The target is the S1-like domain of translation initiation factor 1A from Desulfurococcus amylolyticus: GEIPLPNPDEGTIICGVVRHLGGDYLIAKCLDGVDRKIRIPGKLRRKVWITEGDIILVGLWDFSSEKGEVVYKYG

The starting binder is an antibody Fv, with VH and VL each numbered sequentially: VH: QVQLVQSGAEVKKPGASVKVSCKASGYIRTADYINWVRQATGQGLEWMGWIMPMTGLYGYAQKFQGRVTMTRNTSISTAYMELSSLRSEDTAVYYCARSSFYSDGYVLLYWGQGTTVTVSS VL: QSVLTQPPSVSAAPGQKVTISCSGSSSKIVDYDVSWYQQLPGTAPKLLIYDNNKRRSGIPDRFSGSKSGTSATLGITGLQTGDEADYYCGTVDDSDDDAEVFGGGTKLTVL

All structures and binding effects here come from computation rather than measurement.

## Variant 1

VH I28 in CDR-H1 grazes target E10, and VH Y106 in CDR-H3 hydrogen-bonds to target R39. Will VH I28T and Y106H let the binder engage the target more strongly?

Yes, more strongly, by prediction, and this variant becomes the reference on which further mutations are made. The threonine still only grazes target E10, and the histidine finds no stable partner, so the contacts do not explain the gain.

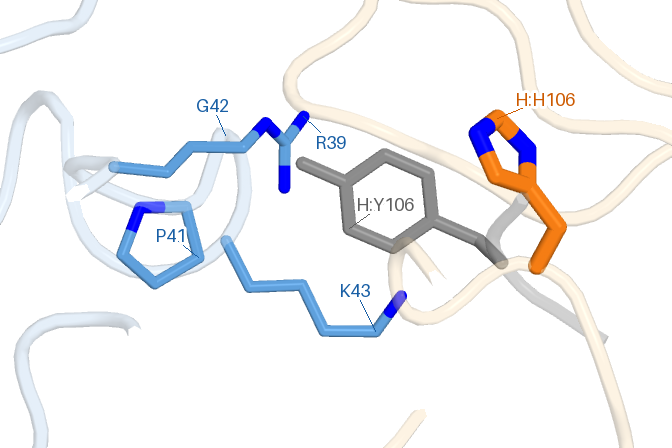
VH Y106H is shown near target R39 and K43, with the old side chain gray, the new one orange and target residues blue. Each close-up shows one of several predicted models, with close polar atoms joined by dashes; the discussion ignores those that don't recur across predictions.

## Variant 2

VH F101 in CDR-H3 rests against target G59, W61 and E69 and shares a backbone hydrogen bond with target D62. Is the binder improved by VH F101H?

It appears not; predicted binding hardly changes, and the reference stands. The histidine lies against target G59, E69 and V71 and hydrogen-bonds to that glutamate. The polar bond may make up for the smaller, less hydrophobic ring.

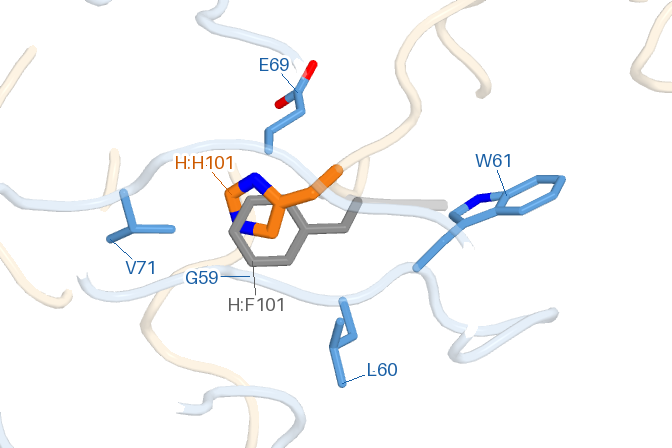
VH F101H is shown among target G59, W61, E69 and V71.

## Variant 3

VH R29 in CDR-H1 lies along target E10, hydrogen-bonds to its backbone and forms a salt bridge with target D62. Up, down, or flat: binding after VH R29I?

Far down, in the prediction, so the mutation is dropped. The binder can no longer be placed reliably on the target. Isoleucine lacks arginine's reach, charge and side-chain hydrogen bonds, which probably matter on this acidic patch.

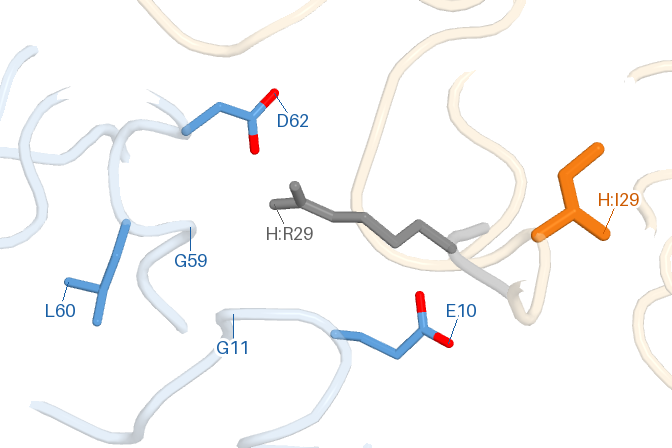
VH R29I is shown with target E10, L60 and D62.

## Variant 4

VH R29 spans target E10 and D62, VH M52 in CDR-H2 contacts target V71, and VH F101 covers target G59, W61 and E69. VL V92 in CDR-L3 has no stable partner. Which direction does affinity move with VH R29F, M52N and F101H plus VL V92I?

Predicted affinity moves steeply downward, and the reference stays. No dependable binding geometry emerges. Losing the arginine is the likeliest cause, given variant 3, though the other mutations may contribute.

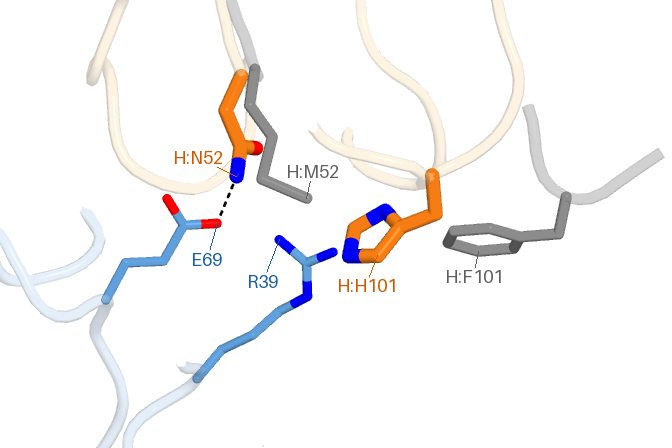
VH F101H and M52N are shown with target R39 and E69, the old binder overlaid on the new pose.

## Variant 5

In CDR-H1, VH R29 holds target E10 and D62, while VH N35 just brushes target K43. Will VH R29N and N35Y let the binder engage more strongly?

No, far less strongly, as modelled, and neither is kept. The binder's placement becomes uncertain. Asparagine can form hydrogen bonds but is short and neutral, so polarity alone may not replace arginine; the bulky tyrosine could also be responsible.

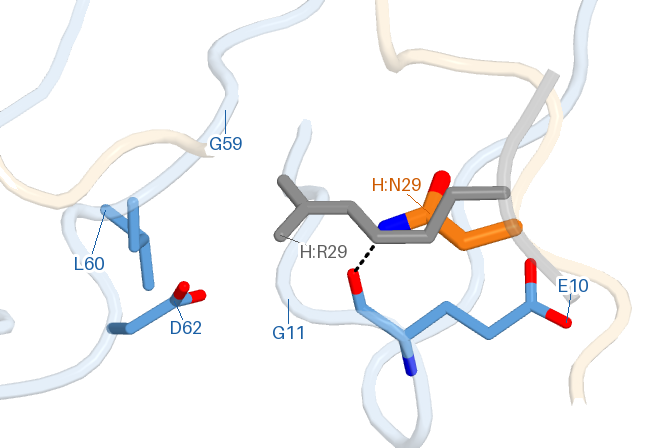
VH R29N is shown near target E10, L60 and D62.

## Variant 6

VH M54 in CDR-H2 nestles against target P4, L57 and V71, and VH Y102 in CDR-H3 leans on target F63. VH R29 and F101 both bond to target D62. Is the binder improved by VH R29F, M54V, F101H and Y102G?

It appears not; predicted binding worsens greatly, and the set is discarded. The complex is too uncertain to reveal new contacts. Removing the arginine could be enough to account for the drop, so little can be inferred about the other mutations.

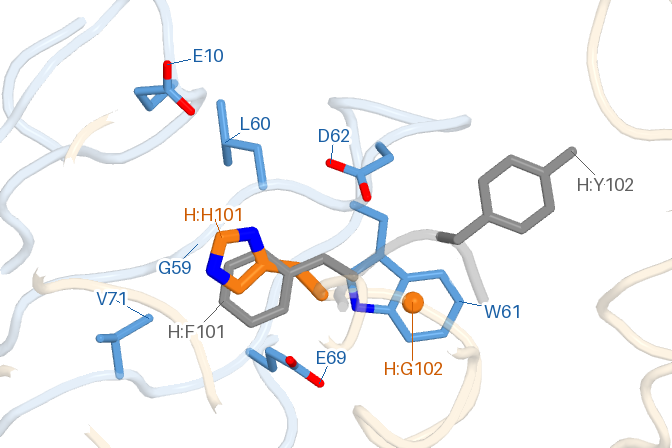
VH F101H and Y102G are shown with target W61, D62, E69 and V71.

## Variant 7

VH R29 pairs its charge with target D62, which VH S100 in CDR-H3 only skims. Up, down, or flat: binding after VH R29L and S100N?

Sharply down, by computation, leaving the reference unchanged. No trustworthy bound arrangement is found. Leucine, like isoleucine, probably fails to replace arginine's polar interactions, although its effect is not separated from that of VH S100N.

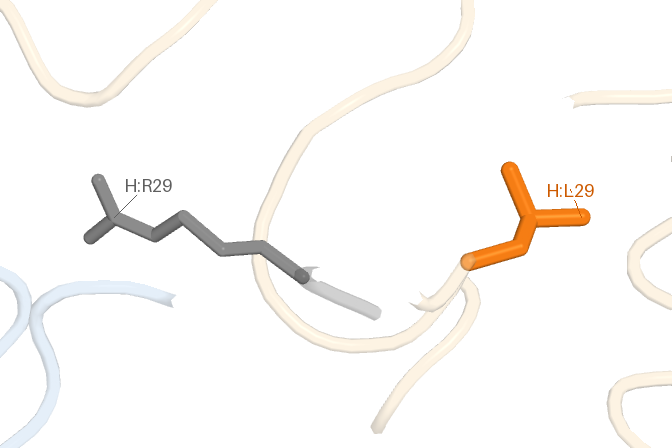
VH R29L is shown with the old binder overlaid on the new pose and no target residue near enough to draw.

## Variant 8

VH A31 in CDR-H1 and VH M54 both meet target V71, and VH F101 covers target G59, W61 and E69. VL D97 in CDR-L3 forms salt bridges with target R45 and R46 and a backbone bond with target K43. Which direction does affinity move with VH A31L, M54W and F101H plus VL D97Y?

Downward, by a wide predicted margin, so none carries forward. The binding mode is unresolved. Larger side chains may crowd target V71, and tyrosine gives up the negative charge that suits the target's arginines.

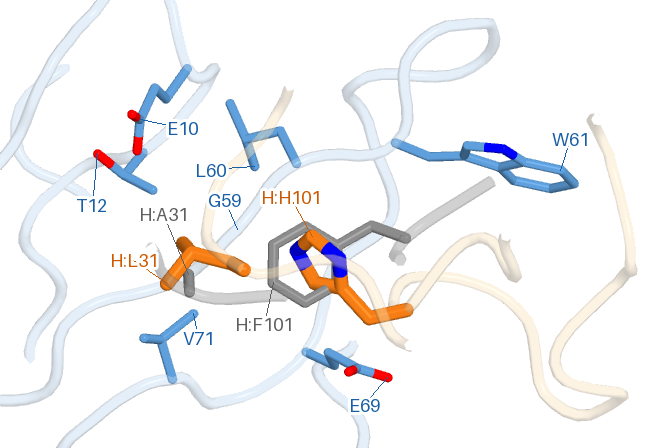
VH F101H and A31L are shown among target T12, W61, E69 and V71.

## Variant 9

VH M54 contacts target P4, L57 and V71, while VH F101 and Y102 lie against target W61 and F63, respectively. VL K28 in CDR-L1 makes no lasting contact. Will VH M54L, F101H and Y102G with VL K28L let the binder engage more strongly?

Yes, more strongly, the prediction says, and this becomes the reference. VH L54 keeps hold of target P4, VH H101 hydrogen-bonds to target E69, and VH G102 skims target W61 and K67 through E69. VL L28 remains unengaged, and VH R29 moves its backbone bond from target E10 to L60. Glycine may let CDR-H3 settle more comfortably, but no single mutation can be credited, and VH F101H alone is neutral.

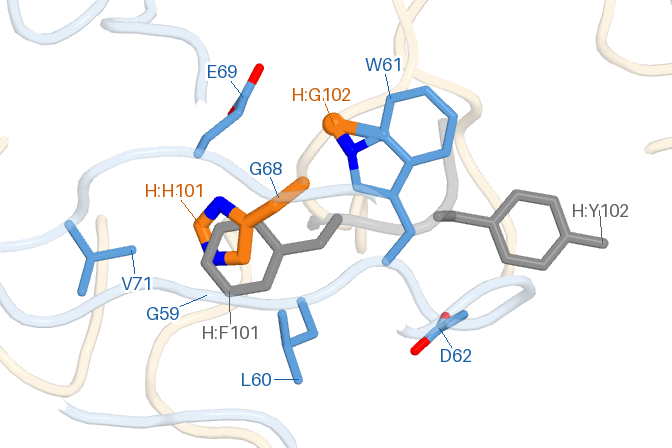
VH F101H and Y102G are shown with target G59, W61, G68 and E69.

## Variant 10

VH G102 lightly meets target W61 and K67 through E69. VL D98 in CDR-L3 forms a salt bridge with target R39 and hydrogen bonds with target G42 and K43. Is the binder improved by VH G102D and VL D98N?

It appears not; computed binding is about level, and the reference holds. VH D102 rests on target W61, while VL N98 retains only its packing against target G42. VH R29 also loses its salt bridge, but new bonds from the VH S103 backbone to target R39 and E69 may compensate.

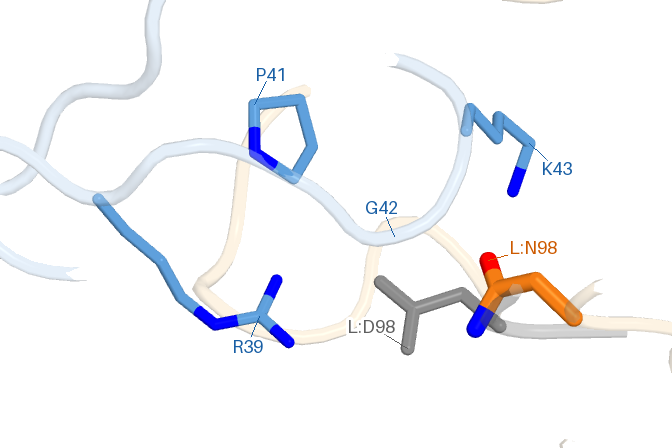
VL D98N is shown beside target R39, G42 and K43.

## Variant 11

VH R29 engages target E10, L60 and D62. In CDR-H3, VH S103 grazes target E69, VH D104 hydrogen-bonds to target Y25, and VH G105 has no regular partner. Up, down, or flat: binding after VH R29F, S103K, D104Y and G105P?

Far down, as predicted, and the set is dropped. The binder shifts, bringing VH K103 against target D62 and VH P105 against target W61, while neither new aromatic ring finds a hold. Losing the polar bonds of the arginine and aspartate plausibly contributes.

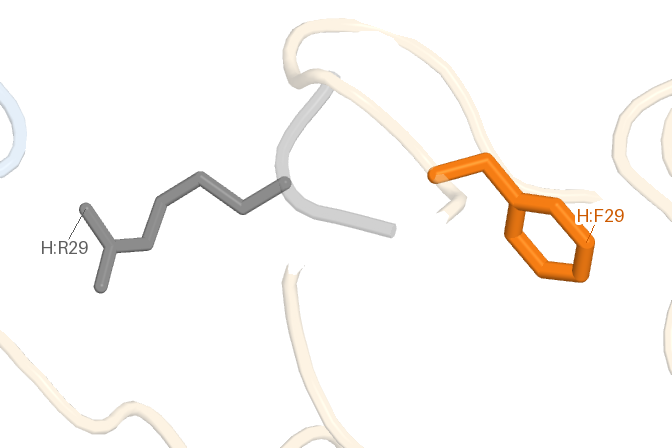
VH R29F is shown with the old binder superposed on the new pose and no target residue within drawing range.

## Variant 12

VH R29 bonds to target L60 and D62, and VH L54 contacts target P4. VH A31 brushes target T12 and V71, as VL Y32 in CDR-L1 does target R39. Which direction does affinity move with VH R29F, A31L and L54G plus VL Y32N?

Modelled affinity moves far downward, so the reference remains. VH L31 meets target T12 and VH T28 gains bonds to target N7 and E10, but VH F29 and VL N32 are unengaged and VH G54 only skims target E2 through P4. The gains apparently cannot offset the lost contacts.

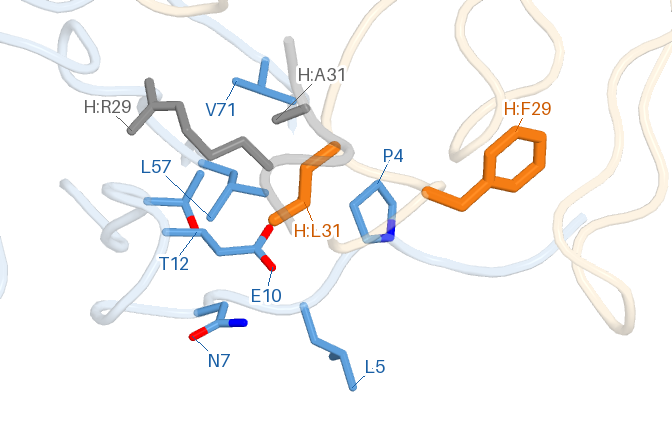
VH A31L and R29F are shown near target N7, E10, T12 and V71.

## Variant 13

VH D104 in CDR-H3 hydrogen-bonds to Y25 on a target strand. Will VH D104E let the binder engage more strongly?

Yes, though only slightly in the prediction, and this becomes the reference. Glutamate keeps both the charge and the bond to target Y25. Its extra methylene may allow a more relaxed reach, but no new contact accounts for the gain.

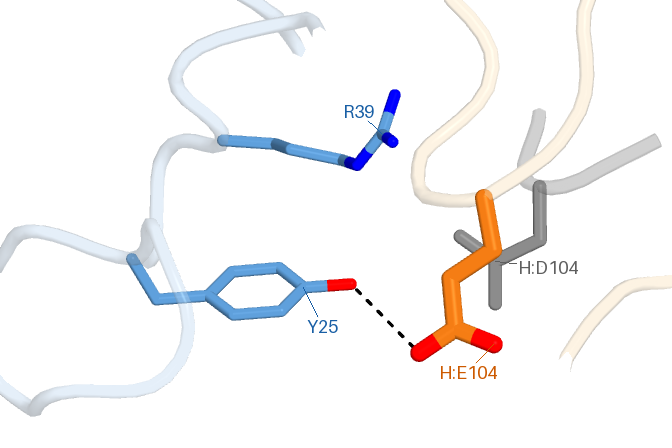
VH D104E is shown with target Y25 and R39.

## Variant 14

VH T28 grazes target E10, VH L54 contacts target P4, and VH H106 now hydrogen-bonds to target K43 and E69. VL K54 in CDR-L2 sits near the like charge of target K67. Is the binder improved by VH T28N, L54W and H106Y with VL K54H?

It appears not; predicted binding worsens severely, and none is retained. VH N28 still grazes target E10, VH W54 spreads over target G1 through P4, VH Y106 bonds to target R39 and E69, and VL H54 meets target F63. However, the binder moves and VH R29 loses target L60 and D62. The larger rings may be accommodated at the expense of the overall fit.

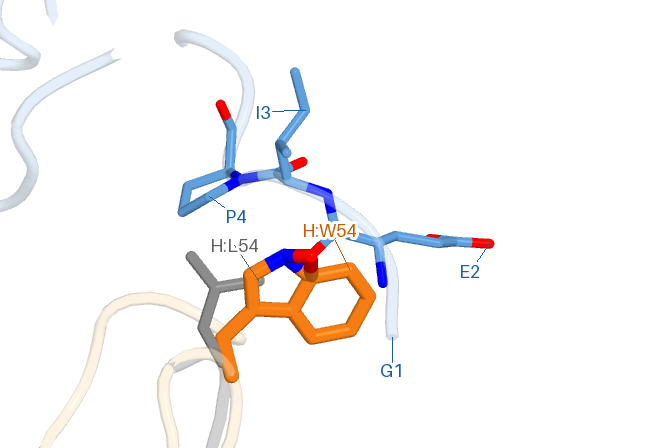
VH L54W is shown against target G1, E2, I3 and P4, the old binder overlaid on the new pose.

## Variant 15

VH S100 skims target L60 through D62 and E69, while VH H101 hydrogen-bonds to that glutamate. VL Y32 and, in CDR-L3, VL E100 brush target R39 and K43, respectively. Up, down, or flat: binding after VH S100Y and H101F with VL Y32E and E100Y?

Steeply down, by prediction, and the reference is kept. VH F101 fills the histidine's site without its hydrogen bond, VH Y100 makes only glancing contact, and neither VL replacement engages. The binder shifts and VH R29 loses contacts with target E10, L60 and D62, perhaps because the added tyrosines displace the loops.

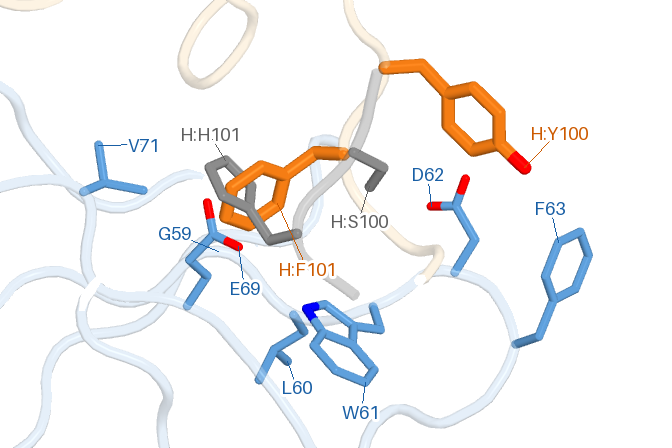
VH H101F and S100Y are shown among target G59, D62, F63 and E69.

## Variant 16

In CDR-H2, VH M52 presses against target V71, and VH T55 lightly meets target V71 and Y72. Which direction does affinity move with VH M52F and T55V?

Computed affinity moves sharply downward, and both are dropped. The bound structure cannot be modelled with confidence. A rigid ring may fit against target V71 less well than flexible methionine, though losing the threonine hydroxyl could matter too.

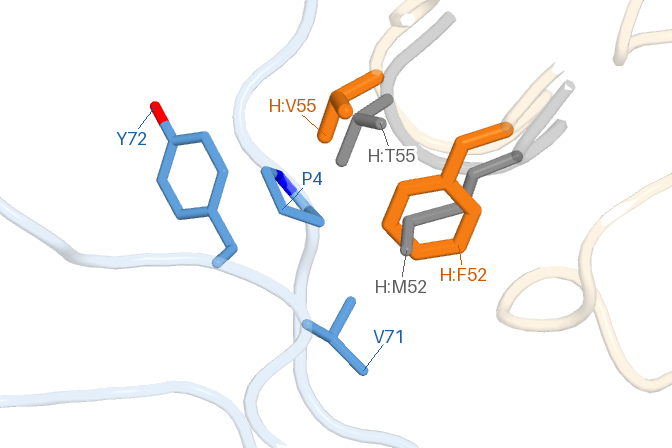
VH T55V and M52F are shown with target P4, V71 and Y72.

## Variant 17

VH W50 in CDR-H2 lies against K43 in the target's helix. Will VH W50Q let the binder engage more strongly?

No, about as strongly, as modelled, so the reference keeps tryptophan. Glutamine still lies against the lysine and adds a hydrogen bond to it, which may offset the lost ring. Elsewhere, VH R29 loses its salt bridge to target D62 but gains contact with target W61.

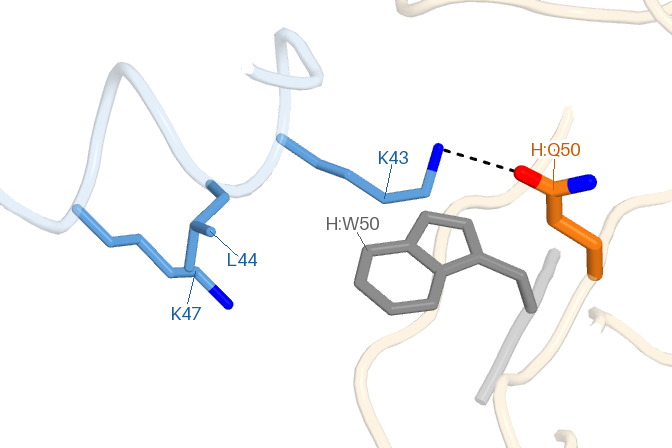
VH W50Q is shown beside target K43, L44 and K47.

## Variant 18

VH Y27 in CDR-H1 rests on target E10. VL D94 in CDR-L3 holds target R45 through a salt bridge and a backbone bond, but sits near the like charge of target D24. Is the binder improved by VH Y27H and VL D94W?

It appears not; expected binding is much the same, and neither is adopted. VH H27 only brushes target D9, while VL W94 keeps the backbone bond and leans on target R39. That packing and relief from repulsion may balance the lost salt bridge.

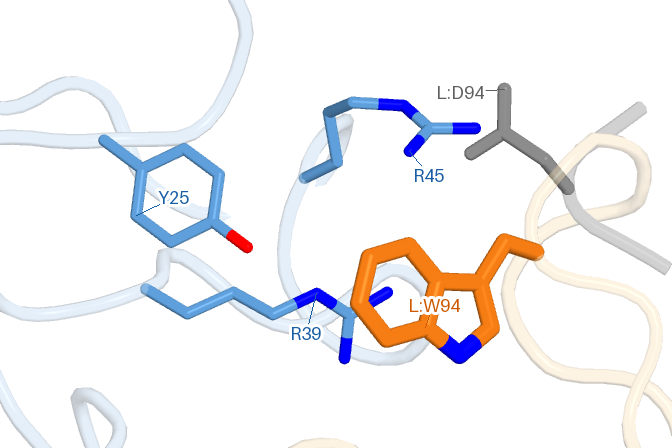
VL D94W is shown with target Y25, R39 and R45.

## Which design comes out best?

Variant 13 leads the predictions: VH: QVQLVQSGAEVKKPGASVKVSCKASGYTRTADYINWVRQATGQGLEWMGWIMPLTGLYGYAQKFQGRVTMTRNTSISTAYMELSSLRSEDTAVYYCARSSHGSEGHVLLYWGQGTTVTVSS VL: QSVLTQPPSVSAAPGQKVTISCSGSSSLIVDYDVSWYQQLPGTAPKLLIYDNNKRRSGIPDRFSGSKSGTSATLGITGLQTGDEADYYCGTVDDSDDDAEVFGGGTKLTVL

It carries VH I28T, M54L, F101H, Y102G, D104E and Y106H, plus VL K28L. Its predicted binding is far better than that of the starting binder, and its interface is modelled with moderate confidence.

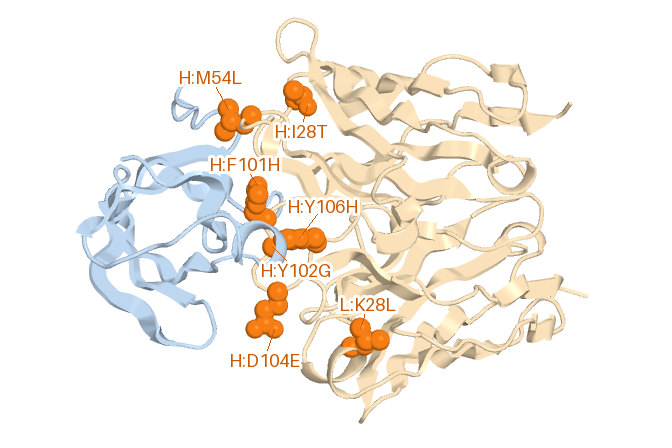
The final complex is shown with the target pale blue, the binder pale orange and side chains that differ from the start as orange spheres.

## What does this target want from a binder?

The predictions most clearly favor arginine at VH 29, facing target E10, L60 and D62. Every variant replacing it fares far worse, although only isoleucine is tested alone. Its salt bridge can lapse without a predicted penalty, so reach and hydrogen bonding probably count alongside charge.

In CDR-H3, they favor histidines at VH 101 and 106 bonding to target E69, together with glycine at VH 102, though these arrive in groups of mutations. At VH 104, glutamate has a slight edge over aspartate for meeting target Y25. Modestly sized nonpolar side chains at VH 31, 52 and 54 cover target V71 and P4.

Aspartates at VL 94, 97 and 98 complement target R45, R46 and R39, although variants replacing VL D94 or D98 hold level. VH 50 accepts either tryptophan or glutamine against target K43.

The predictions argue against removing VH R29 and, less certainly, against adding bulk at VH 31, 52, 54 or 100, where larger side chains appear only in combinations with much weaker predicted binding.